Engineer: A proline in one of the target's helices sits in the middle of this site. The target is the enamine deaminase RidA from Gammaproteobacteria, and the starting design is a 65-residue minibinder.

Target: MKIKHINPKTLFDSNPYAFTQVVVTKGKRMIHCSGQTACDKKMNFVGVGDLAAQAECALANLGLALAAAGAGPEHVARIRMYVVQYKPDYLPIIGAAIGKFFAPHPPPANTLIGVQSLALPEFMIEIEATAVID

Starting design: SKEQPRRILNVMIKQVKKNPSSAPAYAFFFFKLAKAEKDFDSEIKKEAEEFFKKQGVKVDLIKLQ

Predicted structure:
Amino acid sequence: MKIKHINPKTLFDSNPYAFTQVVVTKGKRMIHCSGQTACDKKMNFVGVGDLAAQAECALANLGLALAAAGAGPEHVARIRMYVVQYKPDYLPIIGAAIGKFFAPHPPPANTLIGVQSLALPEFMIEIEATAVID
Amino acid sequence: SKEQPRRILNVMIKQVKKNPSSAPAYAFFFFKLAKAEKDFDSEIKKEAEEFFKKQGVKVDLIKLQ
Repeated sequence: MKIKHINPKTLFDSNPYAFTQVVVTKGKRMIHCSGQTACDKKMNFVGVGDLAAQAECALANLGLALAAAGAGPEHVARIRMYVVQYKPDYLPIIGAAIGKFFAPHPPPANTLIGVQSLALPEFMIEIEATAVID
Repeated sequence: SKEQPRRILNVMIKQVKKNPSSAPAYAFFFFKLAKAEKDFDSEIKKEAEEFFKKQGVKVDLIKLQ
């Protein structure tokens, strides 16, 4: 499996904002992870009212989902982040969470958007991913 | 502008005080952004550096970002 991270000079430098503009993958299998939220295996809520705690939990659950397919953070080509009522104050919380989860690897491609609500009102963030392995 | 770097620092301070073990992740994000953005005020950078040092974040992480 090969993965290439591209930040073309024709676009702004996204790396300081914890995402890569373009990710190219070459591998035999695509892995599609369902969106992960801040809950445990019994669906108990984690970090209610705390975006940082929920981001950490959602990414930990994403790590478990990747591991079930034989992948890790280094295999992730892109993520999508859905944040309830997103505001600019959330940027450092999101950036720190991404950096911690993906380090020492470059960050994946990302779409970060605000949404009105998620499947349950206690969830503040949902994160889905696509990864590639051989 | 100077408002965004100050806002980012203030949010990070609040998060680290709530969960001190998060300090390395926030320091890494802040100084990577501060290195890339020419408009980060030297006063804000110095304030952030002093804060993260008090939290036990290693000097090389702060300086090499």

How do they meet?

Analyst: Every structure and outcome here is computed, and none is measured. Two binder helices converge on that proline, the target's P92. The first reaches target residues D89, I93 and D50, while the second spans G95, A96 and the loop from N15 to Y17. Each round is compared with the baseline, the best design so far.

Engineer: What happens with R7Q/Y26F?

Analyst: That is a large predicted loss, and the binder has no reliable placement. Its R7, in the first helix, forms a salt bridge with the target's D89, and its Y26, in the second, covers target P92, I93 and A96. Glutamine removes a charge and phenylalanine a hydroxyl; either could be responsible.

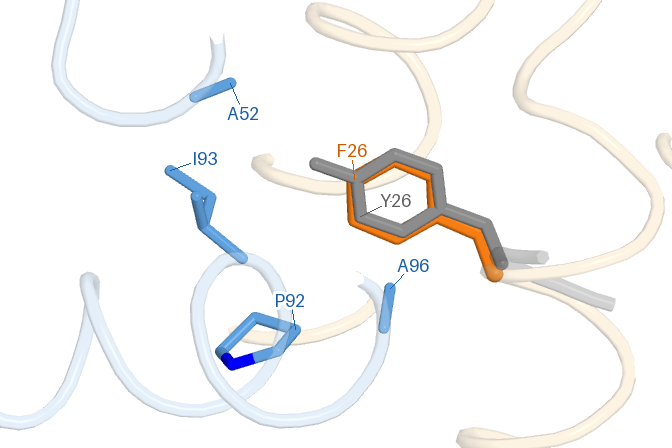
Y26F beside target A52, P92, I93 and A96, with the old side chain gray, the new one orange and target residues blue. Only one of the repeated predictions is pictured each time, with dashes for its possible hydrogen bonds; the text counts only contacts that most of the models share.

Engineer: And I8L, in the first helix?

Analyst: It comes out behind in the prediction. Both isomers rest against the target's P92. Elsewhere, binder F29 gains target L91, but binder K32 loses its hydrogen bond to target N15. The different branching may shift how the helices sit.

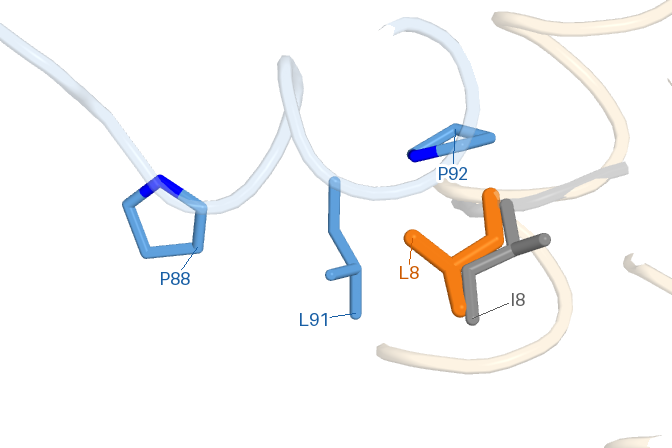
I8L with target P88, L91 and P92.

Engineer: How about Q15E/E37N?

Analyst: The pair is computed to be favorable and becomes the baseline. Binder E15 keeps the glutamine's contact with target I93 but brings a negative charge near target D50. In a binder loop, N37 only grazes target Y17, where glutamate makes a hydrogen bond. Binder F29 picks up target L91, and binder R7 loses its packing against D89. These contacts don't explain the gain, and neither substitution can be credited alone.

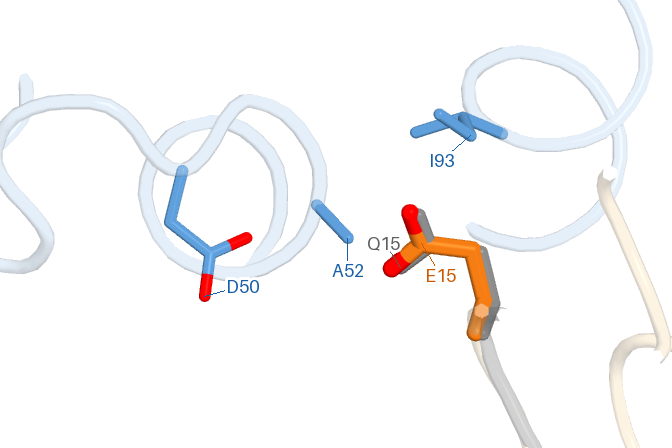
Q15E with target D50, A52 and I93.

Engineer: What does F29Y/K32I do in the second helix?

Analyst: The design is far less likely to bind, by the model, and finds no dependable pose. In the baseline, binder F29 lies across target Y17, L91, P92 and G95, and binder K32 runs along target N15 and P16. A hydroxyl on the ring or the loss of lysine's long, polar reach could upset that fit.

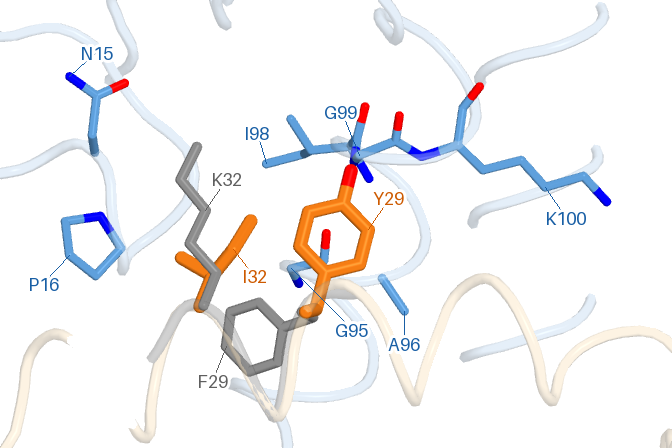
F29Y/K32I laid onto the earlier design's pose, with target residues including N15, P16, G95 and A96.

Engineer: And V11K/M12F in the first helix?

Analyst: It falls far behind in the prediction, with the binding geometry left uncertain. Binder V11 nestles among target D89, P92 and I93, and binder M12 also meets P92. Both replacements are larger, so crowding is plausible, though their effects can't be separated.

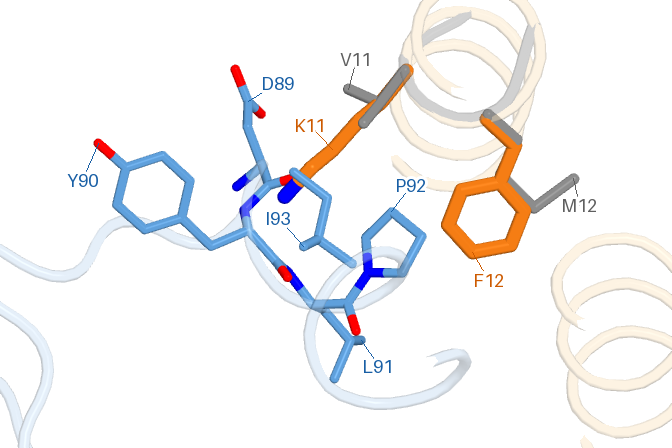
V11K/M12F laid onto the earlier design's pose, with target D89, P92 and I93 among the residues drawn.

Engineer: What about V11T/F29L?

Analyst: A large predicted loss follows, without a trustworthy complex. Threonine keeps valine's shape but puts a hydroxyl near the target's P92 and I93. Leucine replaces the flat ring that covers the target's G95 and its neighbors. Either may weaken the nonpolar center.

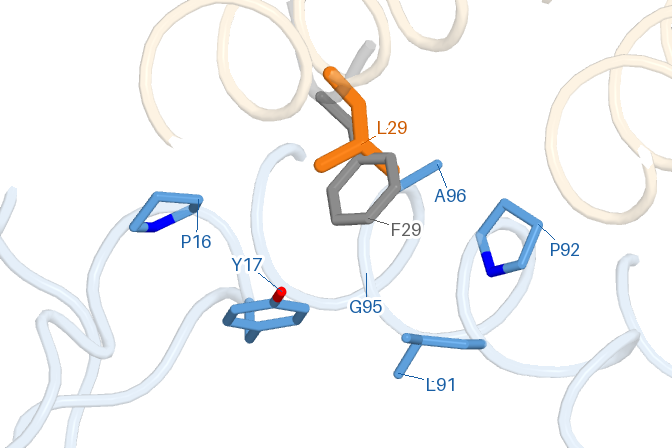
F29L with target P16, Y17, L91, P92, G95 and A96.

Engineer: How does E15K fare?

Analyst: It is computed to be strongly unfavorable, and the binder no longer settles convincingly. Replacing a glutamate that touches target I93 and sits near target D50 looks attractive on charge alone. But binder K18 already pairs with D50, so another positive charge might disturb that arrangement. This is only an inference.

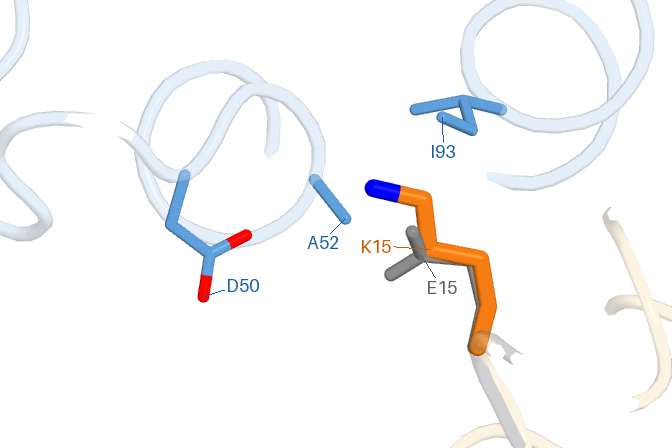
E15K laid onto the earlier design's pose, with target D50, A52 and I93.

Engineer: And K18S/Y26I?

Analyst: The prediction puts it far behind and offers no credible docking. Serine cannot replace binder K18's salt bridge to target D50, and isoleucine lacks the broad ring that binder Y26 spreads over target P92, I93 and A96. Either change might be enough.

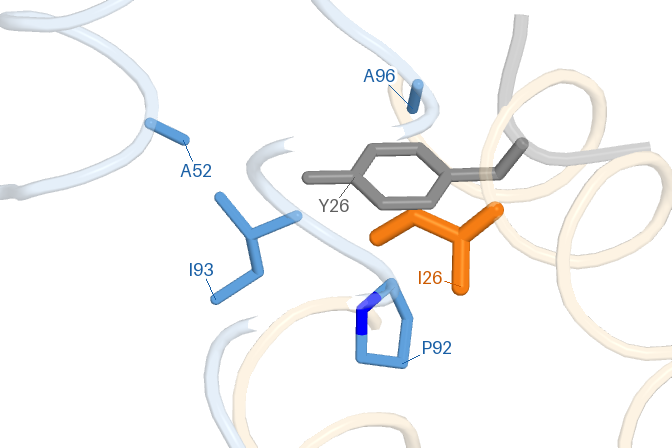
Y26I with target A52, P92, I93 and A96.

Engineer: What comes of M12S, in the first helix?

Analyst: It is a predicted gain and is carried forward with Q15E/E37N. Methionine leans on the target's P92, whereas serine hardly reaches it. Meanwhile binder R7 now packs against target P88 and D89. Removing bulk may let this helix seat better.

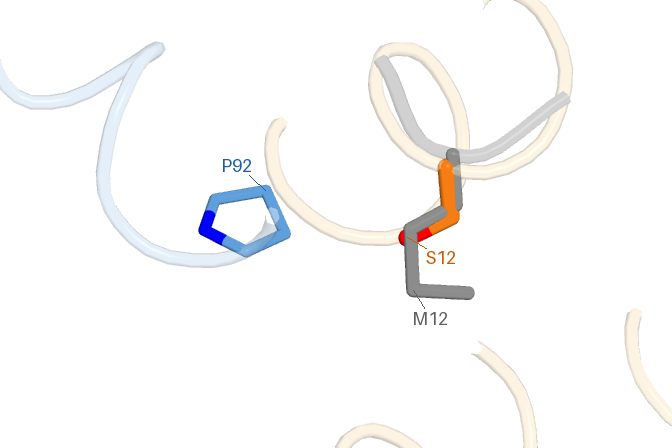
M12S with target P92.

Engineer: What about S22Q/N37E?

Analyst: It comes out about level in the prediction, so the baseline stays. Binder S22, in the second helix, has no lasting target contact, while Q22 hydrogen-bonds to target E56. Binder E37 turns a faint touch on target Y17 into packing and a hydrogen bond. Such peripheral bonds may do little more than replace bonds to water.

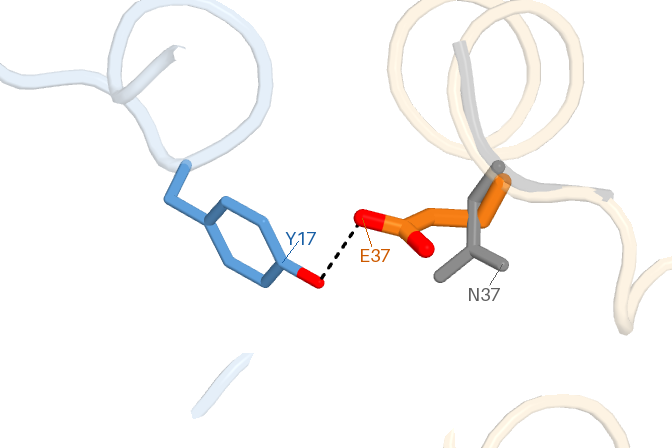
N37E with target Y17.

Engineer: And L33Y/N37E?

Analyst: By the model, this design is much less likely to bind. Binder L33, in the second helix, fits against target P16 and Y17, but tyrosine keeps only Y17. Binder K32 loses both its hydrogen bond to target N15 and its packing with P16, and E37 finds no stable partner this time. The binder's hold on the target loop appears to loosen.

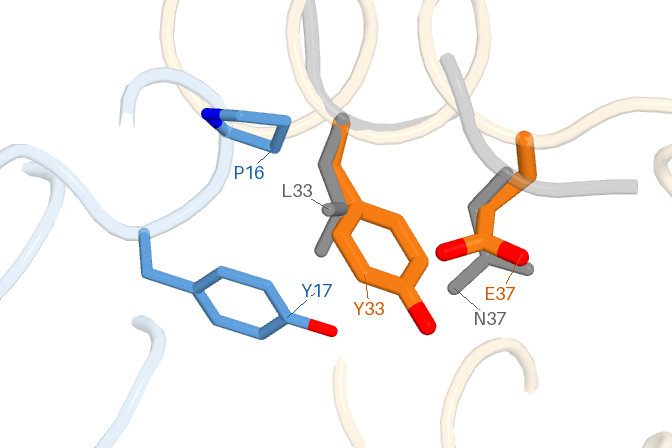
L33Y/N37E with target P16 and Y17.

Engineer: What does I8L do on this baseline?

Analyst: The predicted result is essentially unchanged, and it is not adopted. Leucine adds target D89 and L91 to isoleucine's contact with P92, and binder F29 gains target A18. However, binder R7 loses target P88 and binder V11 loses P92. The contacts seem to be traded, and the contrast with the earlier round suggests that this substitution depends on its surroundings.

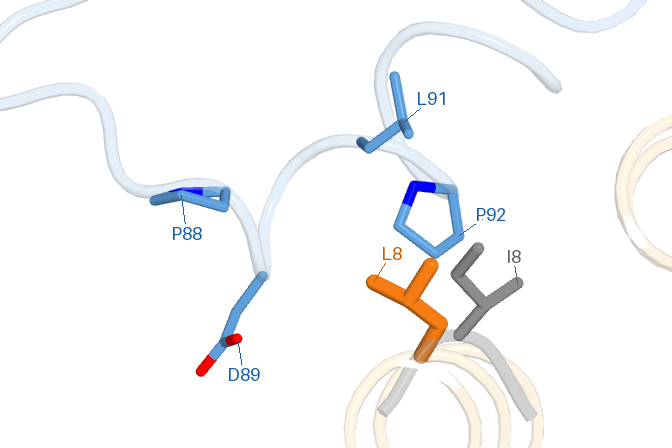
I8L with target P88, D89, L91 and P92.

Engineer: How about S22Q/L33Y?

Analyst: That combination is computed to be unfavorable. Binder Q22 merely brushes target E56 and K100. Binder Y33 again keeps target Y17 while giving up P16, and binder K32 again loses its hydrogen bond to target N15. The repetition casts suspicion on the tyrosine without isolating it.

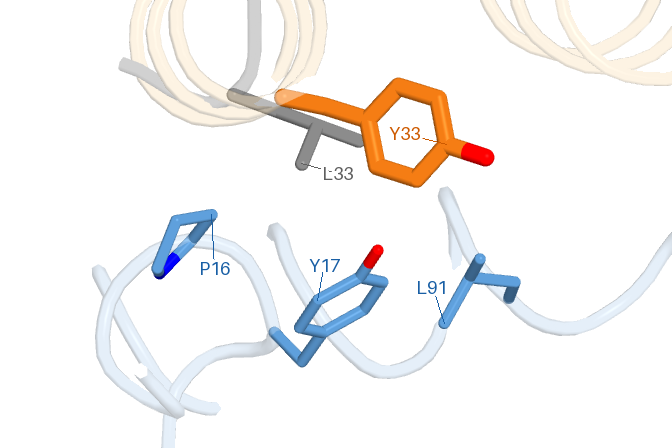
L33Y with target P16, Y17 and L91.

Engineer: And E15R/Y26H?

Analyst: The predicted loss is large, and the binder's position is unresolved. Arginine reverses the charge near target D50, as lysine does, while histidine offers target P92, I93 and A96 a smaller, more polar ring than tyrosine. The result fits a dislike of positive charge at binder position 15, but histidine could also account for it.

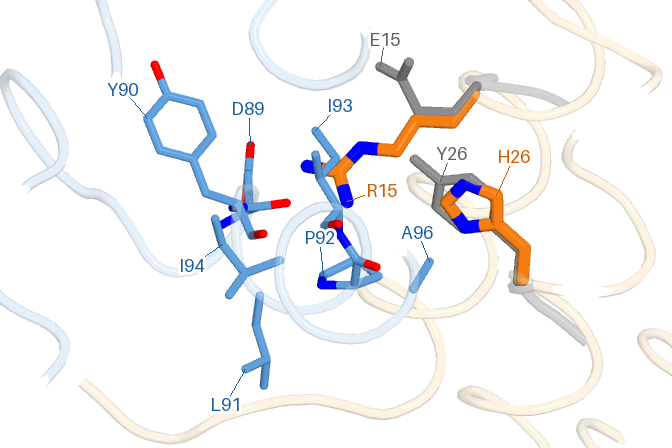
E15R/Y26H laid onto the earlier design's pose, with target residues including P92, I93 and A96.

Engineer: What about L33Y alone?

Analyst: It comes out behind in the prediction. Tyrosine retains target Y17 and loses P16, and the hydrogen bond from binder K32 to target N15 disappears. This substitution therefore suffices for those changes. Its larger, rigid ring probably fits the loop less well than leucine.

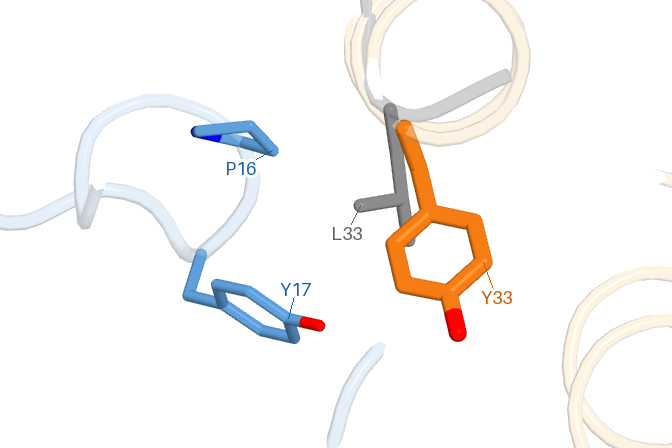
L33Y with target P16 and Y17.

Engineer: And Q4L, near the start of the first helix?

Analyst: It makes no appreciable predicted difference and is left out. Glutamine skims target L91, leucine skims target P88, and binder R7 loses its contact with P88. The position seems too peripheral for a nonpolar side chain to bury much surface.

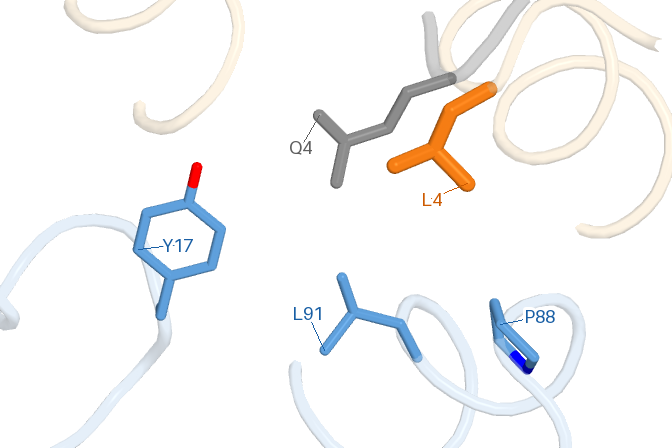
Q4L with target Y17, P88 and L91.

Engineer: How does F29Y fare alone?

Analyst: It is less likely to bind, by the model. The ring keeps target Y17, P92 and G95 but exchanges L91 for A96. Binder N37 gains a hydrogen bond to Y17, while binder Y26 loses P92. Accommodating the hydroxyl may displace the ring and disturb the central packing. The drop is smaller than with F29Y/K32I, suggesting that K32I contributes there, although the baselines differ.

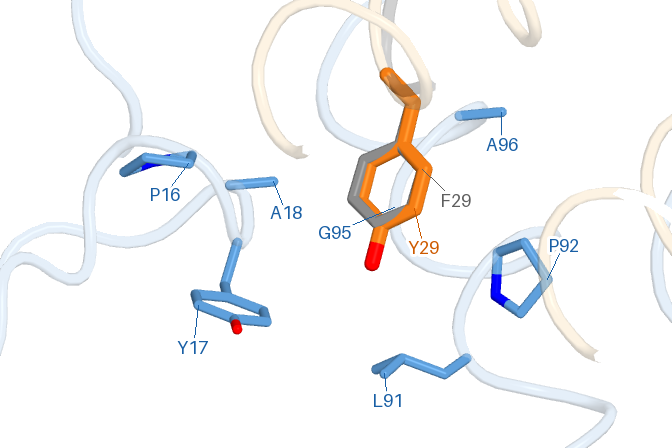
F29Y with target residues including Y17, L91, P92, G95 and A96.

Engineer: What happens with V11D?

Analyst: It is computed to be highly unfavorable, with no well-defined bound arrangement. Valine fits among target D89, P92 and I93. Aspartate would put a negative charge beside D89 and against nonpolar side chains, likely bringing both repulsion and a cost for shedding water.

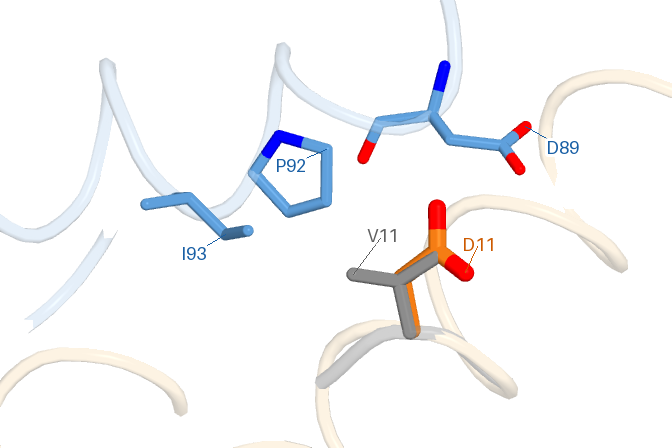
V11D laid onto the earlier design's pose, with target D89, P92 and I93.

Engineer: Which design is best overall?

Analyst: The one carrying M12S/Q15E/E37N. It comes out far ahead of the start in the prediction, with a confidently modelled interface.

Final design: SKEQPRRILNVSIKEVKKNPSSAPAYAFFFFKLAKANKDFDSEIKKEAEEFFKKQGVKVDLIKLQ

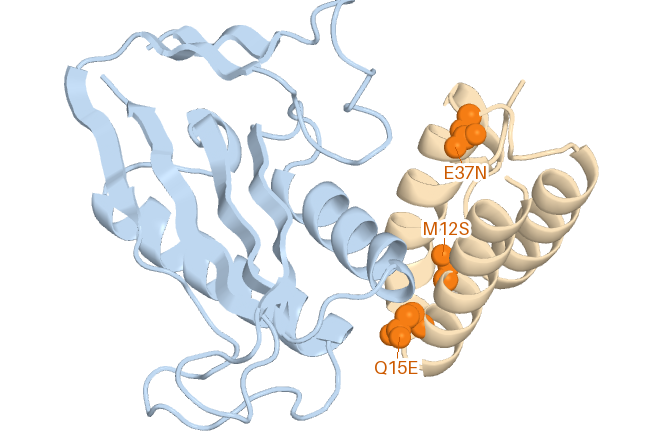
The whole final complex, with the target pale blue, the binder pale orange and side chains that differ from the start as orange spheres.

Engineer: So what does this target want from a binder?

Analyst: The predictions favor a close, largely nonpolar fit around the target's P92. On the binder, that means compact V11 with I8 nearby, aromatic Y26 over the target's I93 and A96, and F29 over its L91 and G95. Binder position 12 does better with serine than methionine. At the target loop, the predictions favor binder L33 against P16 and Y17, with K32 reaching N15. Binder R7 and K18 supply positive partners for target D89 and D50, although they, Y26 and K32 are only ever changed alongside something else.

The substitutions to avoid, by the model, are aspartate at binder position 11, lysine in place of E15, and tyrosine at 29 or 33. Extra peripheral contacts from binder positions 22 and 37 bring no predicted gain together, so preserving the central fit takes priority.